Biochemist: The target is the bacterial UPF0235 protein CO057_04565.

Target sequence: MILTVKVRPNSRQTKISGWIDAGTVVIDIKSPPIDGKANIELINFLAKELGIAKSLVTIKRGQGSKVKHIELPAGTDLRPINPAV

Starting minibinder sequence: MSYLEYALEALRELEEILSRPEPSRDERILARDLIGFIKRLLLSEAVRREMRRRHGRYDPDRVRRAFRRIARTRDPREAAAIVRELIRELER

Modelled complex:
């Protein structure tokens, strides 16, 4: 399944900022917009919040972009990060 | 933050990239991705409802036309000018 993420780097804290629709989310990331650091922090954050292994969180598109397409295992439960479900 | 505010923030990011004299390949990719994200927001029911509440009217076809013009423009500075015009219309 694909999650579209708009990253807001250099934030005070790493957190979900808001959901645009069921598959599109804005996430605040503390790390600066140096791709390697922000990407690692994003993967770690999503893995932790979803309760899945980091290796199951894949940036399929947008490695160098603030808009990323994240692949998750089919049937991943988004309820830990999306209050609307 | 409202969906309109997310769209305005992304539009300002897009304008900044397009105003650079020689955007890198990565910056051009980001601009394309920002355009997709902004269109999704500005054409959403949430933004349509909010704009009608604030200003009484909202024409999504004007948004579609603005992004079609941006896509056809070869000069980034001209594209940036179209983005600035759109920001002003949305903030009015």
């Amino acid at each position: 399944m694909i999650l579209t993420v708009k990253v807001r780097p250099n934030s005070r804290q790493t957190k979900i900022s808001g959901w645009i629709d069921a598959g599109t989310v804005v996430i605040d990331i503390k790390s600066p917009p140096i791709d390697g650091k922000a990407n690692i922090e994003l993967i770690n954050f999503l893995a932790k919040e979803l309760g899945i292994a980091k290796s199951l969180v894949t940036i399929k598109r947008g490695q160098g972009s603030k808009v990323k397409h994240i692949e998750l295992p089919a049937g991943t439960d988004l309820r830990p990060i999306n209050p609307a479900v | 933050m409202s969906y309109l505010e997310y769209a305005l923030e992304a539009l300002r990011e897009l304008e900044e990239i397009l105003s650079r004299p020689e955007p890198s390949r990565d910056e051009r990719i980001l601009a394309r991705d920002l355009i997709g994200f902004i269109k999704r927001l500005l054409l959403s029911e949430a933004v349509r409802r909010e704009m009608r509440r604030r200003h009484g009217r909202y024409d999504p076809d004007r948004v579609r036309r603005a992004f079609r013009r941006i896509a056809r423009t070869r000069d980034p500075r001209e594209a940036a000018a179209i983005v600035r015009e759109l920001i002003r219309e949305l903030e009015r």

Structural biologist: All structures and binding effects here are computed, and only experiments could confirm them.

Biochemist: In the binder's second helix, Arg40 grazes the target's Thr4, Asp21 and Thr24. What does R40Y do?

Structural biologist: It is predicted to impair binding, so Arg40 stays. No reliable bound arrangement emerges, but a flexible cation may suit the neighborhood of target Asp21 better than a neutral ring.

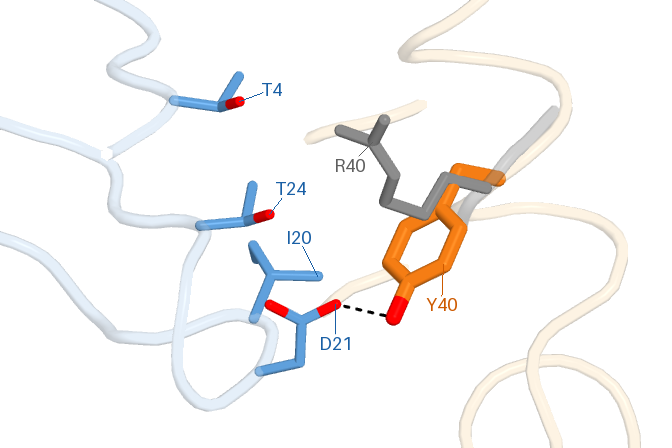
R40Y, with the old side chain gray, the new one orange, and target Thr4, Ile20, Asp21 and Thr24 blue. Throughout, dashed lines are the polar contacts of just the one model drawn; some don't hold up in repeat predictions, and the text doesn't count them.

Biochemist: Binder Glu13, in helix 1, forms salt bridges with target Lys6 and Lys66. What about E13D?

Structural biologist: That is predicted to be neutral and is not kept. The shorter acid bridges only to target Lys6 and touches Val67. Contacts shift elsewhere too, with binder Asp26 replacing Asp33 as the partner of target Arg61, so gains and losses may cancel.

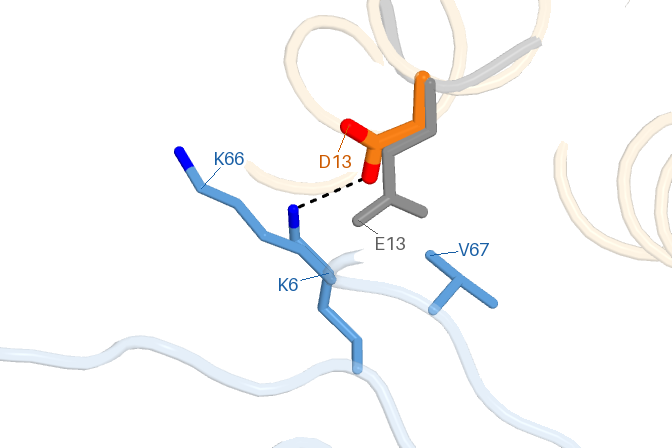
E13D near target Lys6, Lys66 and Val67, with the old binder superimposed on the new pose.

Biochemist: And I17V, at a helix 1 position with no lasting target contact?

Structural biologist: It is predicted to improve binding and becomes the baseline. Valine makes no consistent contact either, so the interface does not explain the gain.

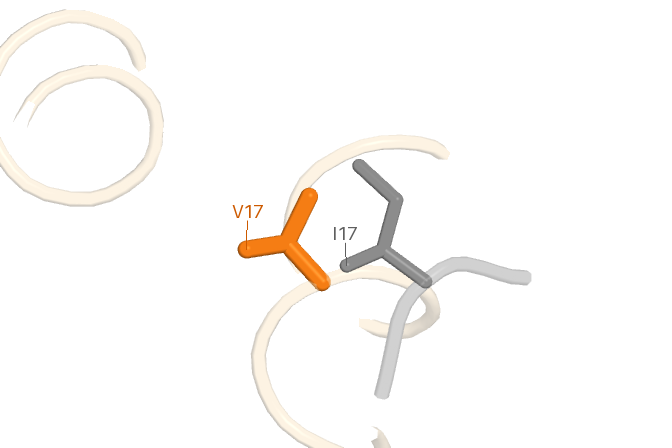
I17V, with no target residue close enough to show.

Biochemist: Binder Leu41, in helix 2, rests against target Ile20. How does L41F fare?

Structural biologist: It comes out far behind in the prediction and is dropped. The mutant cannot be placed with confidence; perhaps the rigid ring is too bulky for this spot.

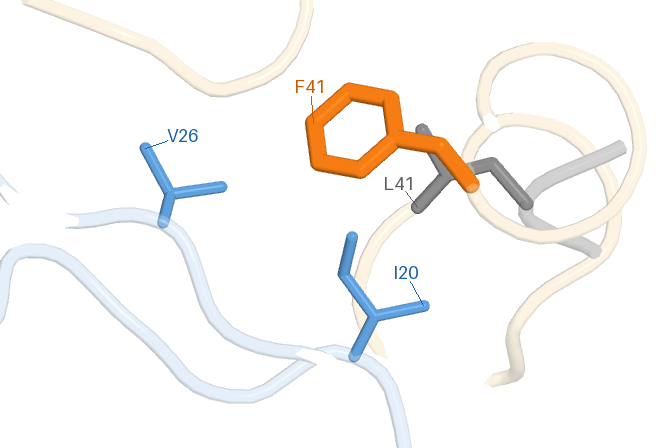
L41F with target Ile20 and Val26.

Biochemist: One turn away, binder Phe37 lies against target Lys6, Ile20, Thr24 and Val26. What happens with F37R?

Structural biologist: A large predicted loss, with no dependable model of the complex. Arginine probably fits poorly because it brings positive charge to a largely nonpolar patch beside a lysine.

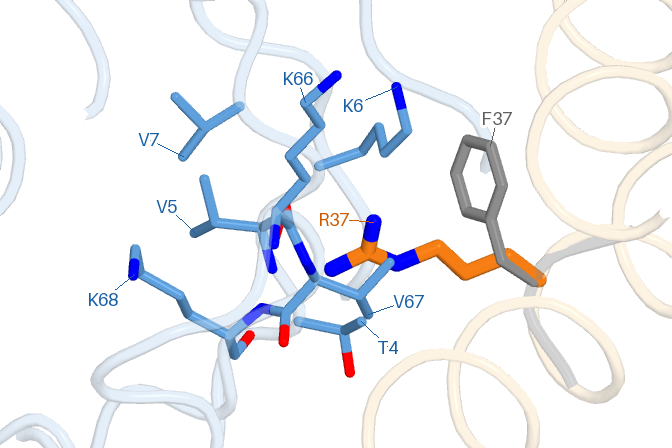
F37R overlaid on the earlier pose, with target residues including Thr4, Lys6, Lys66 and Val67.

Biochemist: And F37A, which offers that same patch a methyl group?

Structural biologist: It is predicted to be strongly deleterious, so Phe37 remains. The binding geometry is again uncertain, but together these mutants suggest that the position needs both bulk and nonpolar character.

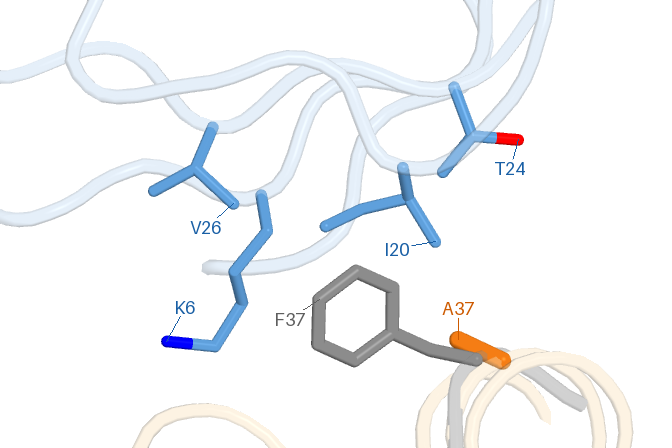
F37A overlaid on the earlier pose, with target Lys6, Ile20, Thr24 and Val26.

Biochemist: Back at binder Glu13, the partner of target Lys6 and Lys66, what does E13Y do?

Structural biologist: It is predicted to impair binding severely and is discarded. No convincing placement emerges. Unlike aspartate, tyrosine gives up the charge that complements the lysines, and its bulk may add to the cost.

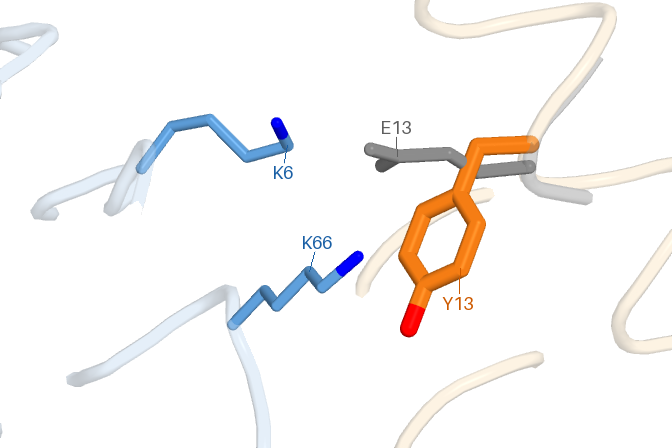
E13Y overlaid on the earlier pose, with target Lys6 and Lys66.

Biochemist: Binder Leu30, in helix 2, only brushes target Ser65, Lys66 and Val67. What about L30E?

Structural biologist: A large predicted gain, so it joins I17V in the baseline. Glutamate sits against target Ser65 and hydrogen-bonds to the Lys66 backbone. Helix 1 also gains contacts: binder Tyr6 with the target's Gly18 backbone, Glu9 with target Arg8, and Glu13 with target Lys66. An acid likely suits this polar, lysine-bearing loop better than leucine does.

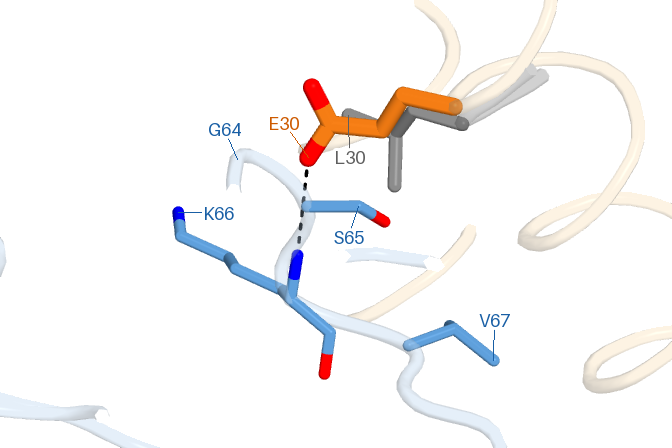
L30E with target Gly64, Ser65, Lys66 and Val67.

Biochemist: Binder Pro60, in helix 4, has no persistent target contact. How does P60L compare?

Structural biologist: It is predicted to be neutral, and the baseline stands. Leucine does not engage the target either, which may be why it matters little.

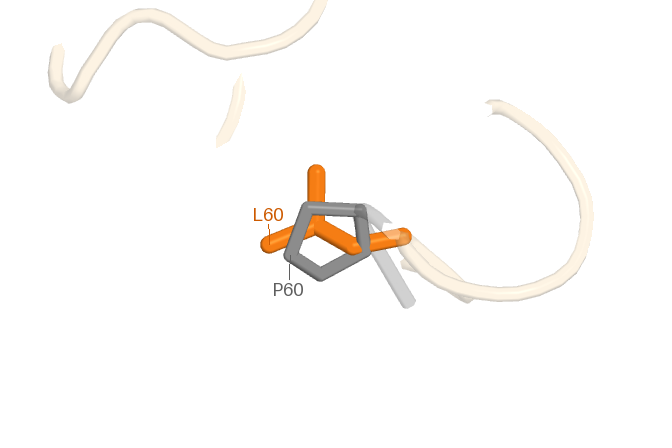
P60L, with no target residue near enough to draw.

Biochemist: Binder Glu30 now touches target Ser65 and the Lys66 backbone. What if E30R reverses its charge?

Structural biologist: That is predicted to be very harmful, so glutamate stays. Arginine lies against target Gly64 and Ser65 without the backbone hydrogen bond, while binder Leu34 and Arg40 lose their packing with target Val67 and Ile20, respectively. Repulsion from this basic part of the target is a plausible cause.

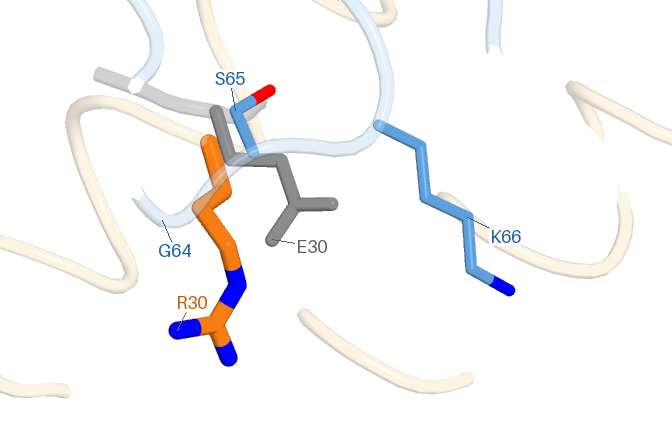
E30R with target Gly64, Ser65 and Lys66.

Biochemist: What about L41V, which shortens the binder leucine that meets target Ile20?

Structural biologist: It comes out level in the prediction and is not adopted. Valine still reaches target Ile20. Set beside phenylalanine, it suggests that this site tolerates a smaller hydrophobic group more readily than a larger one.

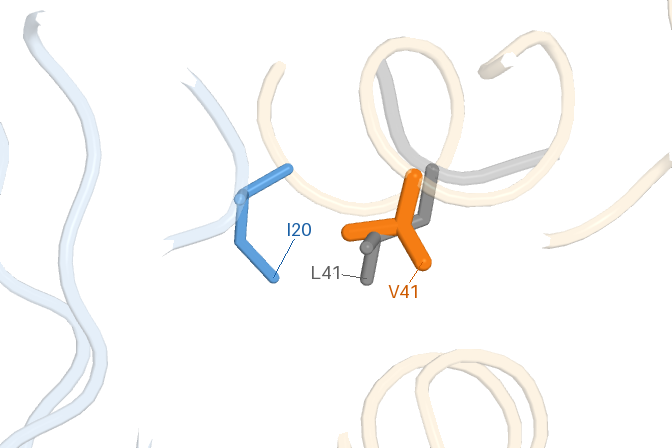
L41V with target Ile20.

Biochemist: Asp59 sits in a binder loop, without a regular partner on the target. What does D59S do?

Structural biologist: The substitution is predicted to be harmless, but is not carried forward. Serine finds no partner either, so this charge seems unimportant to the interface.

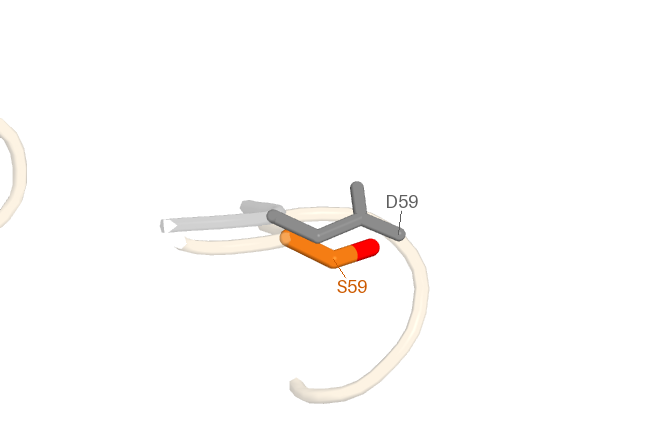
D59S, with no target residue within drawing range.

Biochemist: Binder Tyr3, in helix 1, leans on target Ile20 and hydrogen-bonds to the backbone of Trp19 and Ile20. And Y3I?

Structural biologist: It is predicted to be neutral, leaving the baseline unchanged. Isoleucine loses those hydrogen bonds but still touches target Ile20, so nonpolar contact may be enough. Binder Glu30 also loses its bond to the target backbone, as it does with L41V, hinting that its value goes beyond that bond.

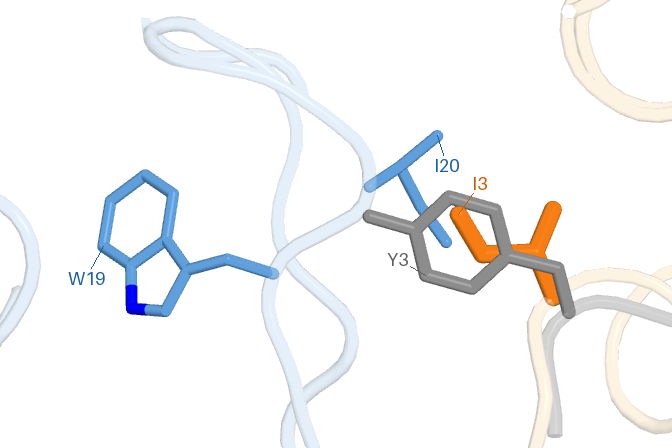
Y3I with target Trp19 and Ile20.

Biochemist: Binder Asp33, in helix 2, forms a salt bridge with target Arg61 and touches Val67. How does D33Y do?

Structural biologist: It comes out behind in the prediction, so aspartate is retained. Tyrosine contacts target Arg61, Gly62 and Val67, but the salt bridge disappears, as does binder Leu34's contact with target Val67. The added packing apparently cannot replace the charge pair.

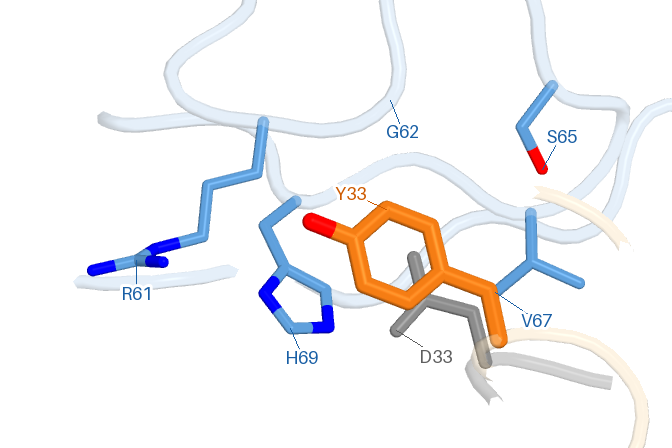
D33Y with target Arg61, Gly62, Ser65, Val67 and His69.

Biochemist: In the same helix, binder Ile29 just skims target Arg61. What about I29W?

Structural biologist: There is no predicted gain or loss, and Ile29 stays. Tryptophan settles against target Arg61, and binder Arg32 no longer sits near that like charge. Both changes look favorable, so the contacts do not account for the flat result.

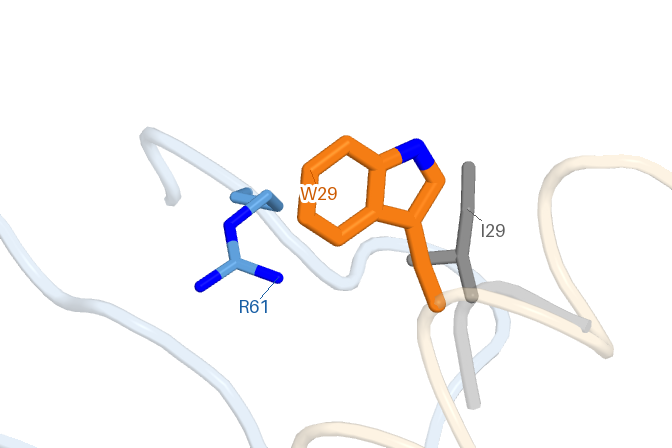
I29W with target Arg61.

Biochemist: Binder Tyr6, in helix 1, hydrogen-bonds to target Ser17 and the backbone of Ser17 and Gly18, while covering Ile20 and Val26. What does Y6R do?

Structural biologist: It is predicted to be highly deleterious and is set aside. Arginine keeps the bonds to target Ser17 and the contact with Val26, but loses Gly18 and Ile20. Binder Glu30's bond to the target backbone goes too. Tyrosine probably fits because it combines hydrogen bonding with a ring for the nonpolar patch.

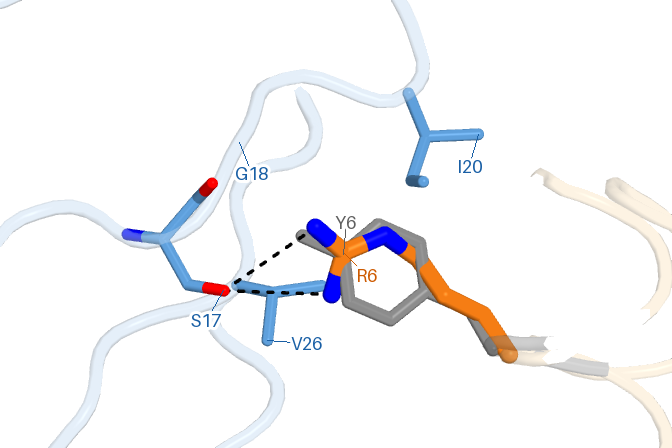
Y6R with target Ser17, Gly18, Ile20 and Val26.

Biochemist: And Y3M, replacing the binder tyrosine that meets target Ile20 and the Trp19 backbone?

Structural biologist: It is predicted to be neutral and is not kept. Like isoleucine, methionine touches target Ile20 without the backbone hydrogen bonds, further evidence that they are dispensable.

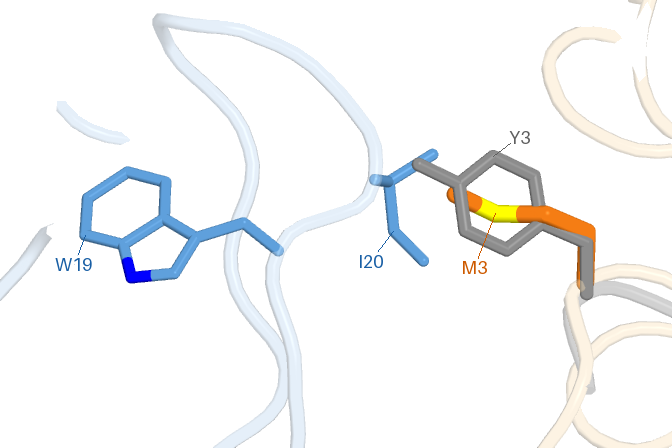
Y3M with target Trp19 and Ile20.

Biochemist: E13Q swaps the acid bridging target Lys6 and Lys66 for an amide. How does that compare?

Structural biologist: It is predicted to be harmful, so the binder keeps Glu13. Glutamine hydrogen-bonds to target Lys6 and touches Lys66, but cannot form salt bridges, although binder Glu9 picks one up with target Lys6. Since the shape hardly changes and aspartate is tolerated, negative charge seems to be what counts.

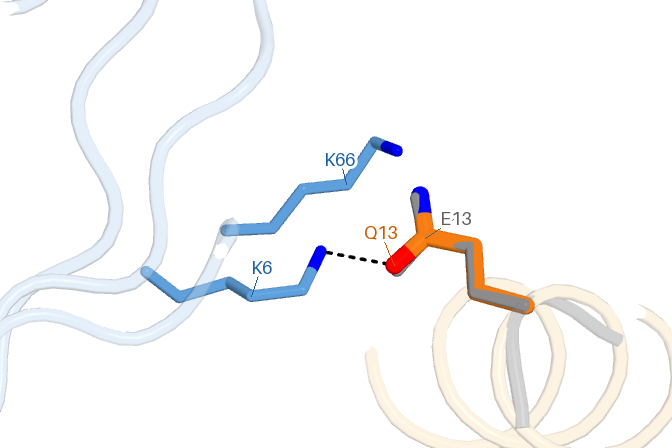
E13Q with target Lys6 and Lys66.

Biochemist: Met1, at the binder's N-terminus, makes glancing contact with target Arg8. What about M1D?

Structural biologist: It comes out even in the prediction and is left out. Aspartate forms a salt bridge with target Arg8, but such a pair may be worth little at a presumably mobile chain end.

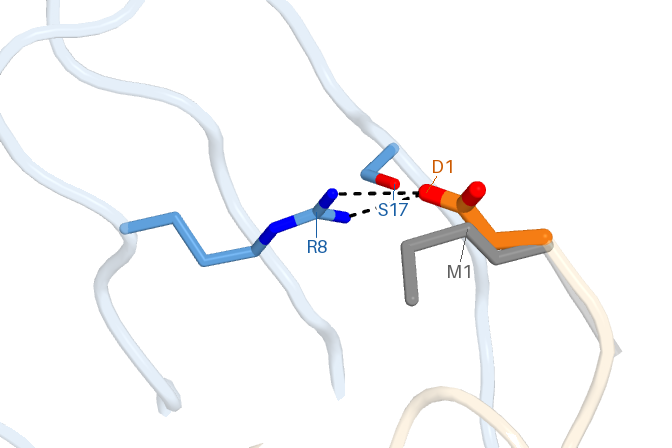
M1D with target Arg8 and Ser17.

Biochemist: Which design is best overall?

Structural biologist: The one carrying I17V and L30E, which comes out far ahead of the start in the prediction and has a confidently modelled interface.

Final sequence: MSYLEYALEALRELEEVLSRPEPSRDERIEARDLIGFIKRLLLSEAVRREMRRRHGRYDPDRVRRAFRRIARTRDPREAAAIVRELIRELER

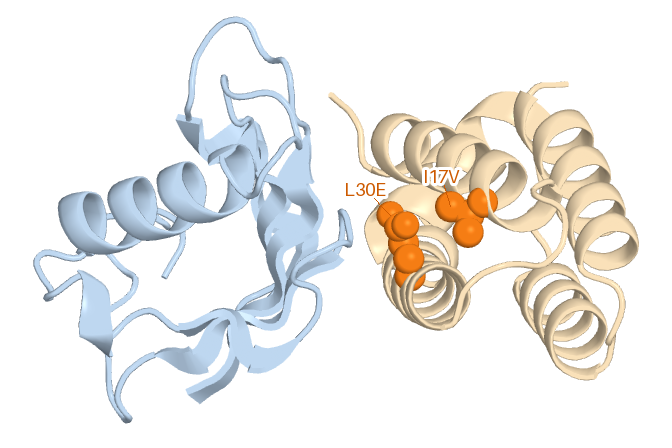
The whole final complex, with the target pale blue, the binder pale orange, and the I17V and L30E side chains as orange spheres.

Biochemist: So what does this target want from a binder?

Structural biologist: The predictions favor two helices that cover the nonpolar patch around target Ile20 and Val26 and present acids to the basic residues beside it. For the patch, they favor binder Phe37, Tyr6 with its hydrogen bonds to the target strand, and a modest aliphatic residue, leucine or valine, at position 41. Binder position 3 accepts tyrosine, isoleucine or methionine.

For the basic surface, they favor glutamate or aspartate at binder position 13 facing target Lys6, Glu30 at the target's Ser65 and Lys66 loop, and Asp33 facing target Arg61. Positive charge has a place at binder Arg40, which pairs with target Asp21 in the final model. Binder Val17 is also preferred, for no evident reason.

On the binder, the predictions argue against arginine at 6, 30 or 37, alanine at 37, phenylalanine at 41, tyrosine at 40, and losing the negative charge at 13 or 33. Extra contacts from positions 1 and 29 bring no predicted benefit.